Engineer: The target is a DUF3240 domain-containing protein from Synergistales, with this sequence: MKFVWIFCNQSIAPEIIELLESIEVDGYTVWRHVLGHHRGCRTHWADAVWPGENWAILVVENAGKAWYLTEELKKMKQRRAIHHAGLRVFVQDGELMV

The starting design is a minibinder of 81 residues: PSKLEALLEIIEIAEKLVEESGNPELDKLLKMFKAIAEDGNPTAEEFRFGYKLFKKFRKKFGGEVDVSDIEKILKLYANQQ

How does it sit on the target?

Analyst: All structures and outcomes here are computed, with each mutation's effect inferred from a predicted interface rather than measured. The binder uses its second and third helices. On helix 2, Lys31, Met32 and Ala35 rest against the target's Trp67, Ile36 meets the target's Gly64, and Lys28 lies near the target's Lys75.

On helix 3, Phe49 nestles among the target's Ile23, Gly64, Lys65 and Tyr68, and Leu53 also leans on that tyrosine. The binder's Glu45 pairs with the target's Lys65, while its Glu46 and Lys52 hydrogen-bond to target backbone.

Engineer: How does binding shift, if at all, on mutating the binder's glutamate 45 to tyrosine?

Analyst: It shifts downward in the prediction, so the starting design remains the running best. Glu45 forms a salt bridge with the target's Lys65, though it also sits near the like-charged Glu61. With tyrosine, the binder has no reliable placement. Losing the attraction may cost more than removing the repulsion saves.

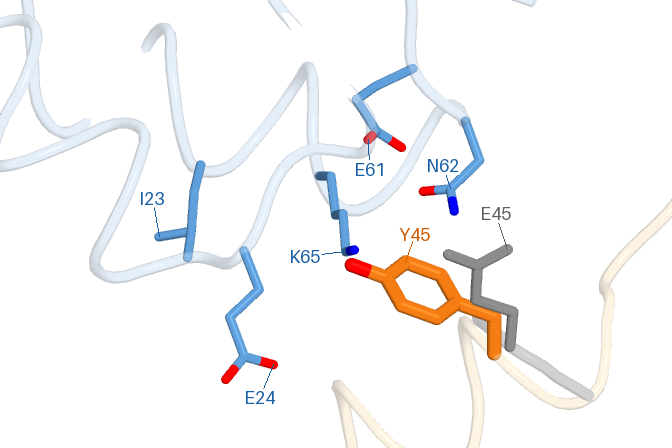
Glutamate 45 to tyrosine, laid onto the earlier pose, with the old side chain gray, the new one orange, and target residues including Glu61 and Lys65 blue. Only one of the repeated predictions is pictured each time, with dashes for its possible hydrogen bonds; a bond that most other predictions lack is treated as absent in the text.

Engineer: Is lysine 28 to leucine worth pursuing for binding?

Analyst: Yes, it is predicted to bind far better and becomes the running best. Lys28 holds a positive charge near the target's Lys75, whereas leucine is neutral and lies against the target's Trp67. The gain plausibly comes from trading repulsion for hydrophobic contact. The binder's Met32 and Asp39 also pick up contacts with the target's Gly64 and Ala63, respectively.

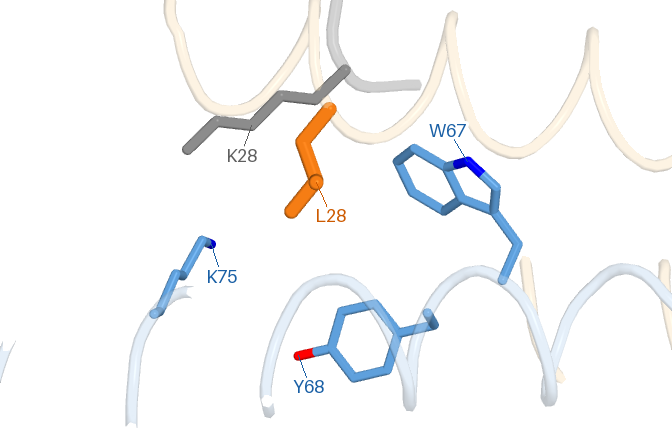
Lysine 28 to leucine, with the target's Trp67, Tyr68 and Lys75.

Engineer: Evaluate aspartate 39 to phenylalanine together with glutamate 46 to asparagine: better binder, worse binder, or equivalent?

Analyst: A far worse binder, as modelled, so neither is kept. Asp39, on helix 2, forms a salt bridge with the target's Lys2, and Glu46 hydrogen-bonds to the target's backbone at Ala63 and Gly64. Without these two carboxylates the docking becomes uncertain, but this round cannot divide the blame.

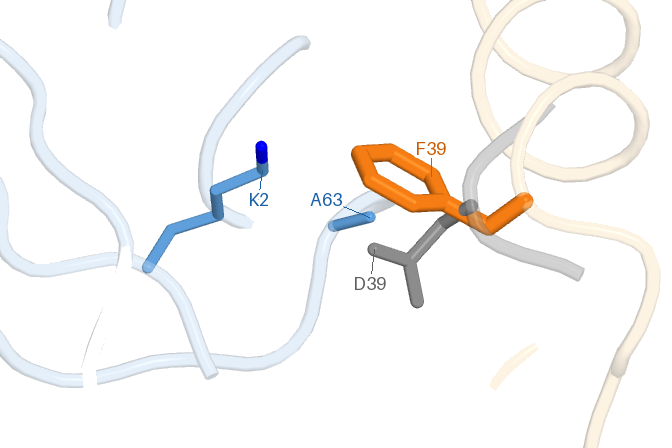
Aspartate 39 to phenylalanine, with the target's Lys2 and Ala63.

Engineer: Tell me whether leucine 53 to methionine leaves binding better or worse than the running best.

Analyst: Far worse, by prediction, and leucine stays. Leu53 sits against the target's Tyr68, while the methionine variant finds no convincing fit. Both residues are hydrophobic, so leucine's branched, less flexible shape may be what matters.

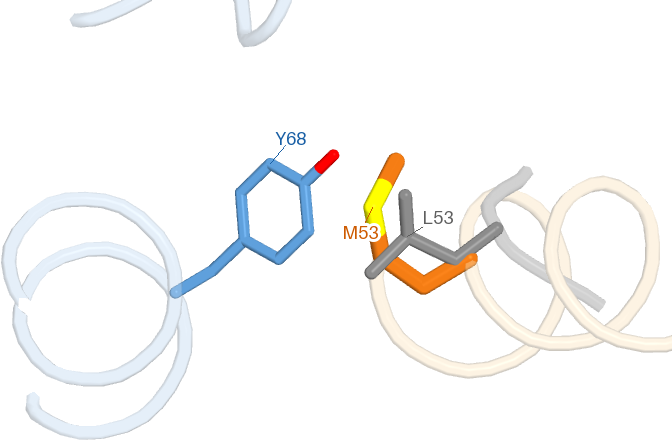
Leucine 53 to methionine, beside the target's Tyr68.

Engineer: Does binding shift with isoleucine 36 to serine plus leucine 53 to valine?

Analyst: Predicted binding hardly shifts, so the running best is unchanged. Ser36 only grazes the target's Gly64, where isoleucine makes firm contact, and Val53 still reaches the target's Tyr68. The binder's Leu28 and Met32 now touch that tyrosine too, and its Glu38 replaces Asp39 as the partner of the target's Lys2. These adjustments may offset the smaller side chains.

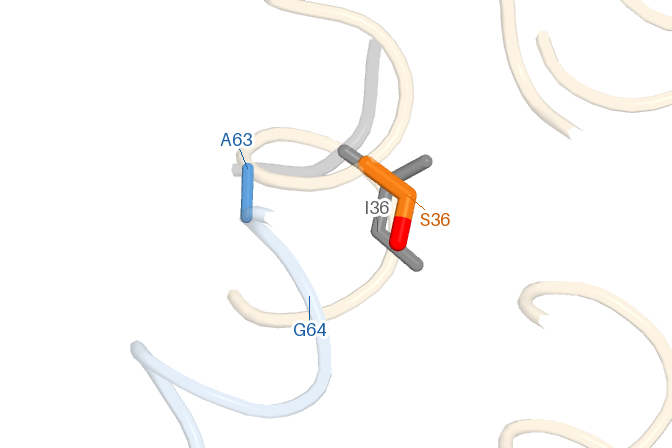
Isoleucine 36 to serine, with the target's Ala63 and Gly64.

Engineer: Is lysine 52 to histidine, combined with lysine 56 to leucine, worth pursuing?

Analyst: No, the pair is expected to bind far worse and is dropped. On helix 3, Lys52 forms a salt bridge with the target's Glu24 and a hydrogen bond to its Ser22 backbone, while Lys56 just brushes the target's Tyr68. The variant cannot be placed with confidence. Lys52 has more to lose, although neither mutation is tested alone.

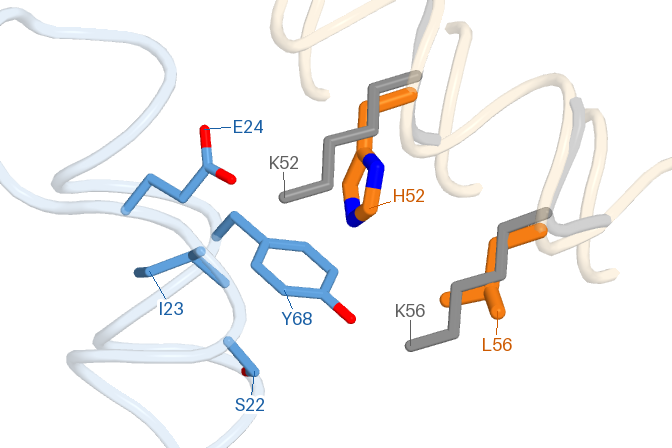
Lysine 52 to histidine and lysine 56 to leucine, with the target's Ser22, Glu24 and Tyr68.

Engineer: How would you rate lysine 31 to isoleucine: better, worse, or equivalent?

Analyst: Far worse in the computed ranking, so it is set aside. Lys31 lies against the target's Trp67, and isoleucine leaves the complex ill defined. A long, flexible chain with a positive tip may suit that aromatic ring better than a short, branched one.

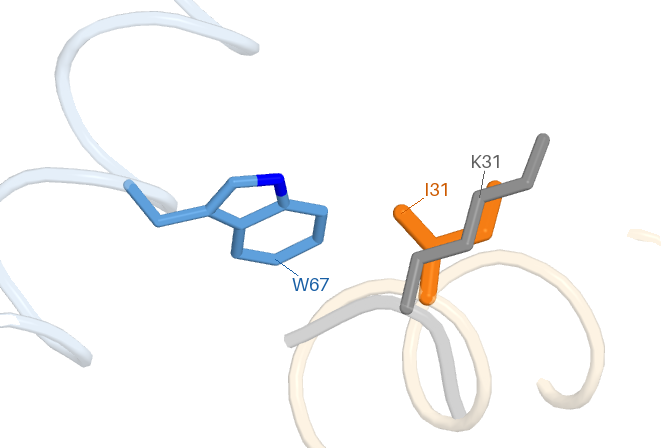
Lysine 31 to isoleucine, beside the target's Trp67.

Engineer: Does glutamate 46 to leucine leave binding better or worse than the running best?

Analyst: Far worse, as predicted, and it is not carried forward. Glu46 touches the target's Asn62 and accepts hydrogen bonds from the backbone of its Ala63 and Gly64. Leucine's side chain cannot accept such bonds, which probably explains why no dependable binding mode emerges.

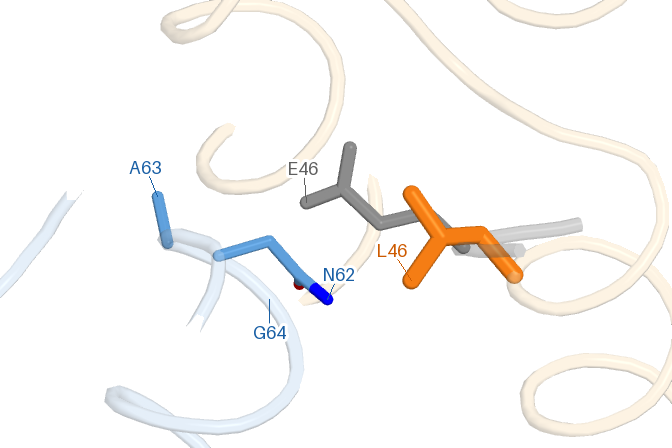
Glutamate 46 to leucine, with the target's Asn62, Ala63 and Gly64.

Engineer: Can you tell me how binding shifts with glutamate 45 to leucine?

Analyst: Modelled binding shifts sharply downward, so glutamate stays. As with tyrosine, the binder's position becomes uncertain. Both replacements remove a negative charge near the target's Lys65, suggesting that this polar edge prefers a carboxylate to neutral bulk.

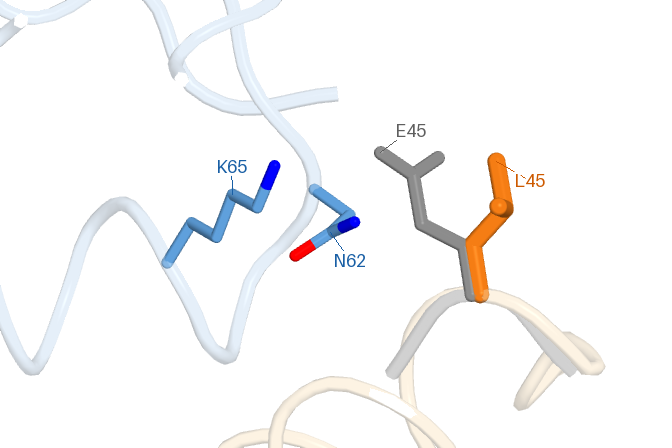
Glutamate 45 to leucine, with the target's Asn62 and Lys65.

Engineer: Is the phenylalanine 49 to valine variant worth pursuing?

Analyst: No, its predicted binding is far worse, and the running best stands. The Phe49 ring spans the target's Ile23, Gly64, Lys65 and Tyr68. The valine variant has no settled position, probably because so short a side chain cannot bridge those residues.

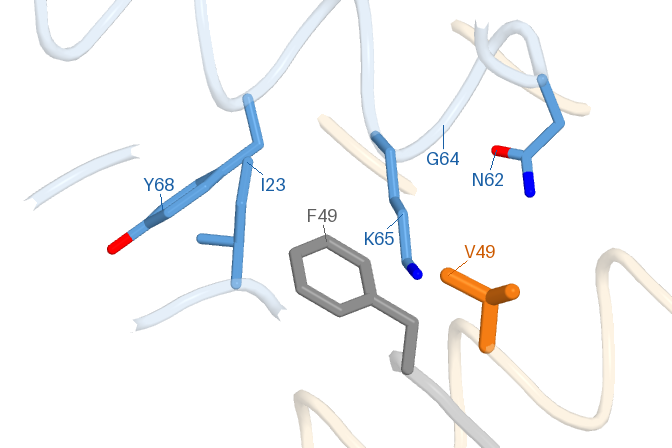
Phenylalanine 49 to valine, with the target's Ile23, Gly64, Lys65 and Tyr68.

Engineer: Evaluate isoleucine 36 to tryptophan: better binder, worse binder, or equivalent?

Analyst: A far worse binder by prediction, so isoleucine is retained. Ile36 lies close against the target's Gly64, and tryptophan yields no trustworthy arrangement. Glycine allows a close approach that a large ring may obstruct. That would also fit the tolerance for serine in the earlier paired mutation.

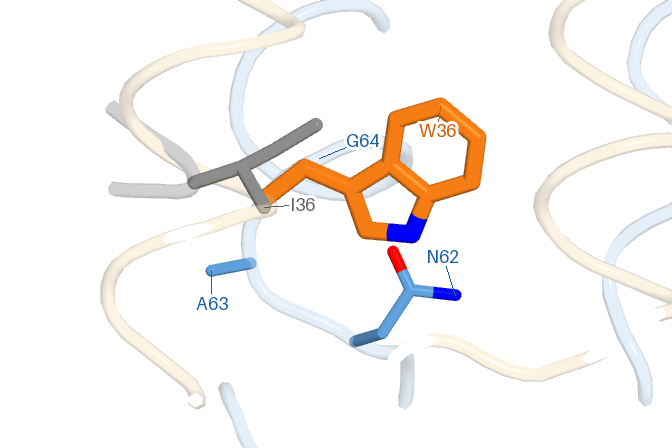
Isoleucine 36 to tryptophan, with the target's Asn62, Ala63 and Gly64.

Engineer: Tell me whether lysine 31 to arginine with leucine 76 to lysine leaves binding better or worse.

Analyst: Better, as computed, and both join Leu28 in the running best. Arg31 keeps the contact with the target's Trp67 and adds a salt bridge to its Glu71. The binder's Leu28 also gains contact with the target's Tyr68, and Glu46 with the target's Gly64. Position 76, on helix 4, makes no lasting target contact before or after. Arginine is therefore the likelier cause, though no variant isolates it.

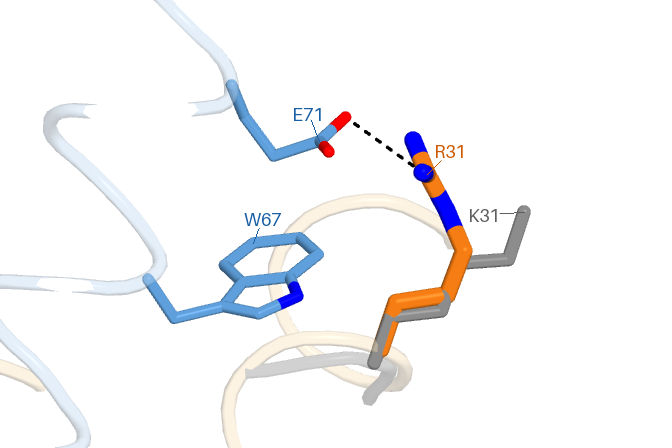
Lysine 31 to arginine, with the target's Trp67 and Glu71.

Engineer: Which way, if any, does binding shift with leucine 53 to phenylalanine?

Analyst: Steeply downward in the prediction, so leucine remains. Its contact with the target's Tyr68 gives way to an unresolved interface. With methionine also disfavored and valine tolerated in a pair, the space seems to suit a compact, branched side chain.

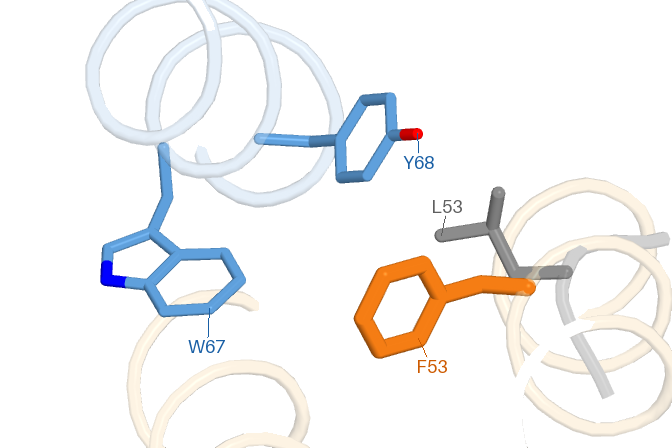
Leucine 53 to phenylalanine, with the target's Trp67 and Tyr68.

Engineer: Is phenylalanine 49 to lysine plus lysine 52 to histidine worth taking further?

Analyst: No, it is expected to bind far worse, and both are discarded. The binder loses its ring against the target's Ile23 and Tyr68, along with the lysine that pairs with the target's Glu24, and no clear docking remains. Either loss could be responsible, and putting a charge into a hydrophobic contact may add to the cost.

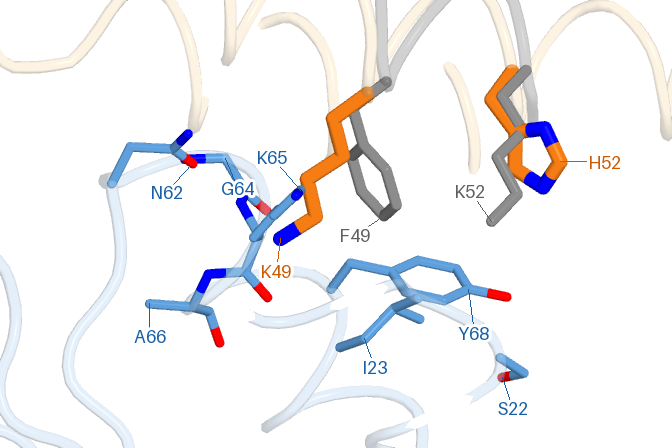
Phenylalanine 49 to lysine and lysine 52 to histidine, laid onto the earlier pose, with target residues including Ser22, Ile23 and Tyr68.

Engineer: Is aspartate 39 to arginine better, worse, or equivalent?

Analyst: Far worse as modelled, so aspartate stays. Asp39 touches the target's Ala63 and pairs with its Lys2, despite the target's Asp93 nearby. Arginine might seem a match for that aspartate, yet the variant has no credible placement. Repulsion from Lys2, or the extra bulk, may outweigh any attraction.

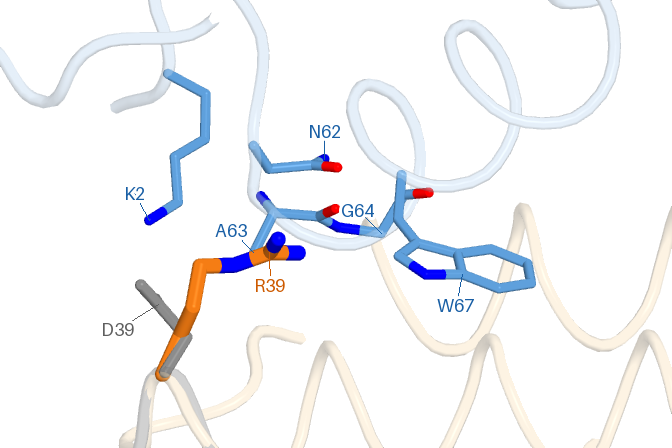
Aspartate 39 to arginine, laid onto the earlier pose, with target residues including Lys2 and Ala63.

Engineer: Does glutamate 46 to aspartate bind better or worse than the running best?

Analyst: Better, by prediction, and it becomes the running best. Asp46 keeps the hydrogen bond to the target's Gly64 backbone but gives up glutamate's other contacts. Meanwhile the binder's Thr43, in a loop, hydrogen-bonds to the target's Asn62, Ile36 meets the target's Ala63, and Asp39 settles against the target's Lys2. The binder's Glu45 also escapes the like charge of the target's Glu61.

In exchange, Leu28 loses the target's Tyr68, and Lys52 its bond to the target's Ser22. The shorter side chain may let its neighbors sit more favorably.

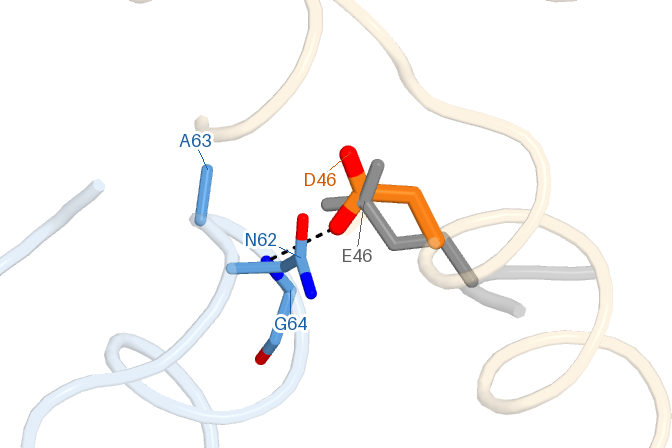
Glutamate 46 to aspartate, with the target's Asn62, Ala63 and Gly64.

Engineer: How does binding shift, if at all, with aspartate 46 to histidine?

Analyst: Computed binding shifts far downward, so aspartate is kept. Asp46 accepts a hydrogen bond from the target's Gly64 backbone, whereas histidine leaves the binder's orientation in doubt. A bulkier, mostly neutral ring is probably a poor substitute for a carboxylate there.

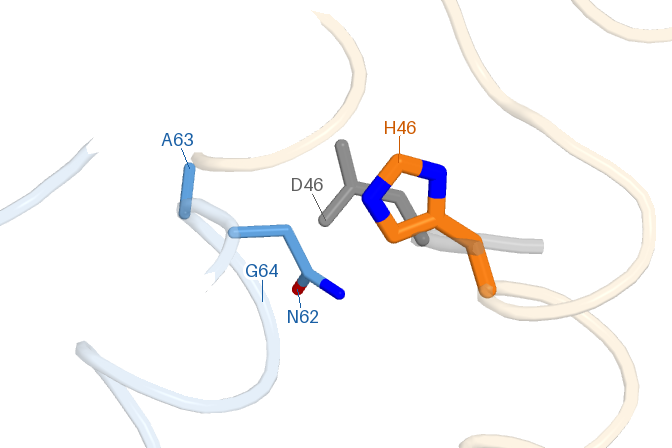
Aspartate 46 to histidine, with the target's Asn62, Ala63 and Gly64.

Engineer: Which design ranks best overall?

Analyst: The one combining lysine 28 to leucine, lysine 31 to arginine, glutamate 46 to aspartate and leucine 76 to lysine. It has a confidently modelled interface and is predicted to bind far better than the start. Its sequence is: PSKLEALLEIIEIAEKLVEESGNPELDLLLRMFKAIAEDGNPTAEDFRFGYKLFKKFRKKFGGEVDVSDIEKILKKYANQQ

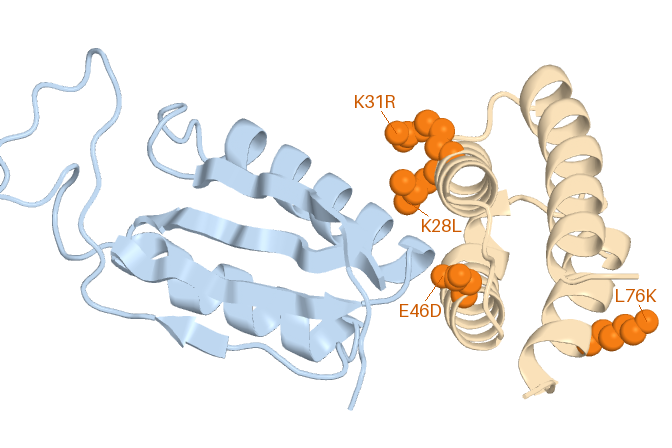
The final complex, with the target pale blue, the binder pale orange, and side chains that differ from the start as orange spheres.

Engineer: What does this target want from a binder?

Analyst: The predictions favor hydrophobic cover over the target's Trp67 and Tyr68. On the binder, that means Leu28, Met32 and Ala35 against the tryptophan, with a phenylalanine at 49 and a compact, branched residue at 53 against the tyrosine. Position 31 appears to want a long, positive side chain, and arginine there also reaches the target's Glu71.

Around that patch, they favor a carboxylate at binder position 46, preferably aspartate, facing the target's Gly64 backbone. They also favor Asp39 opposite the target's Lys2, and Glu45, which in the final design rests against the target's Asn62. Lys52 opposite the target's Glu24 looks useful, though it is only changed in pairs.

They disfavor lysine at binder position 28, near the target's Lys75, along with isoleucine at 31, a bulky ring at 36, a small residue at 49, and methionine or phenylalanine at 53. Added hydrophobicity is predicted to help at 28, but to hurt where it replaces the acidic residues at the polar rim.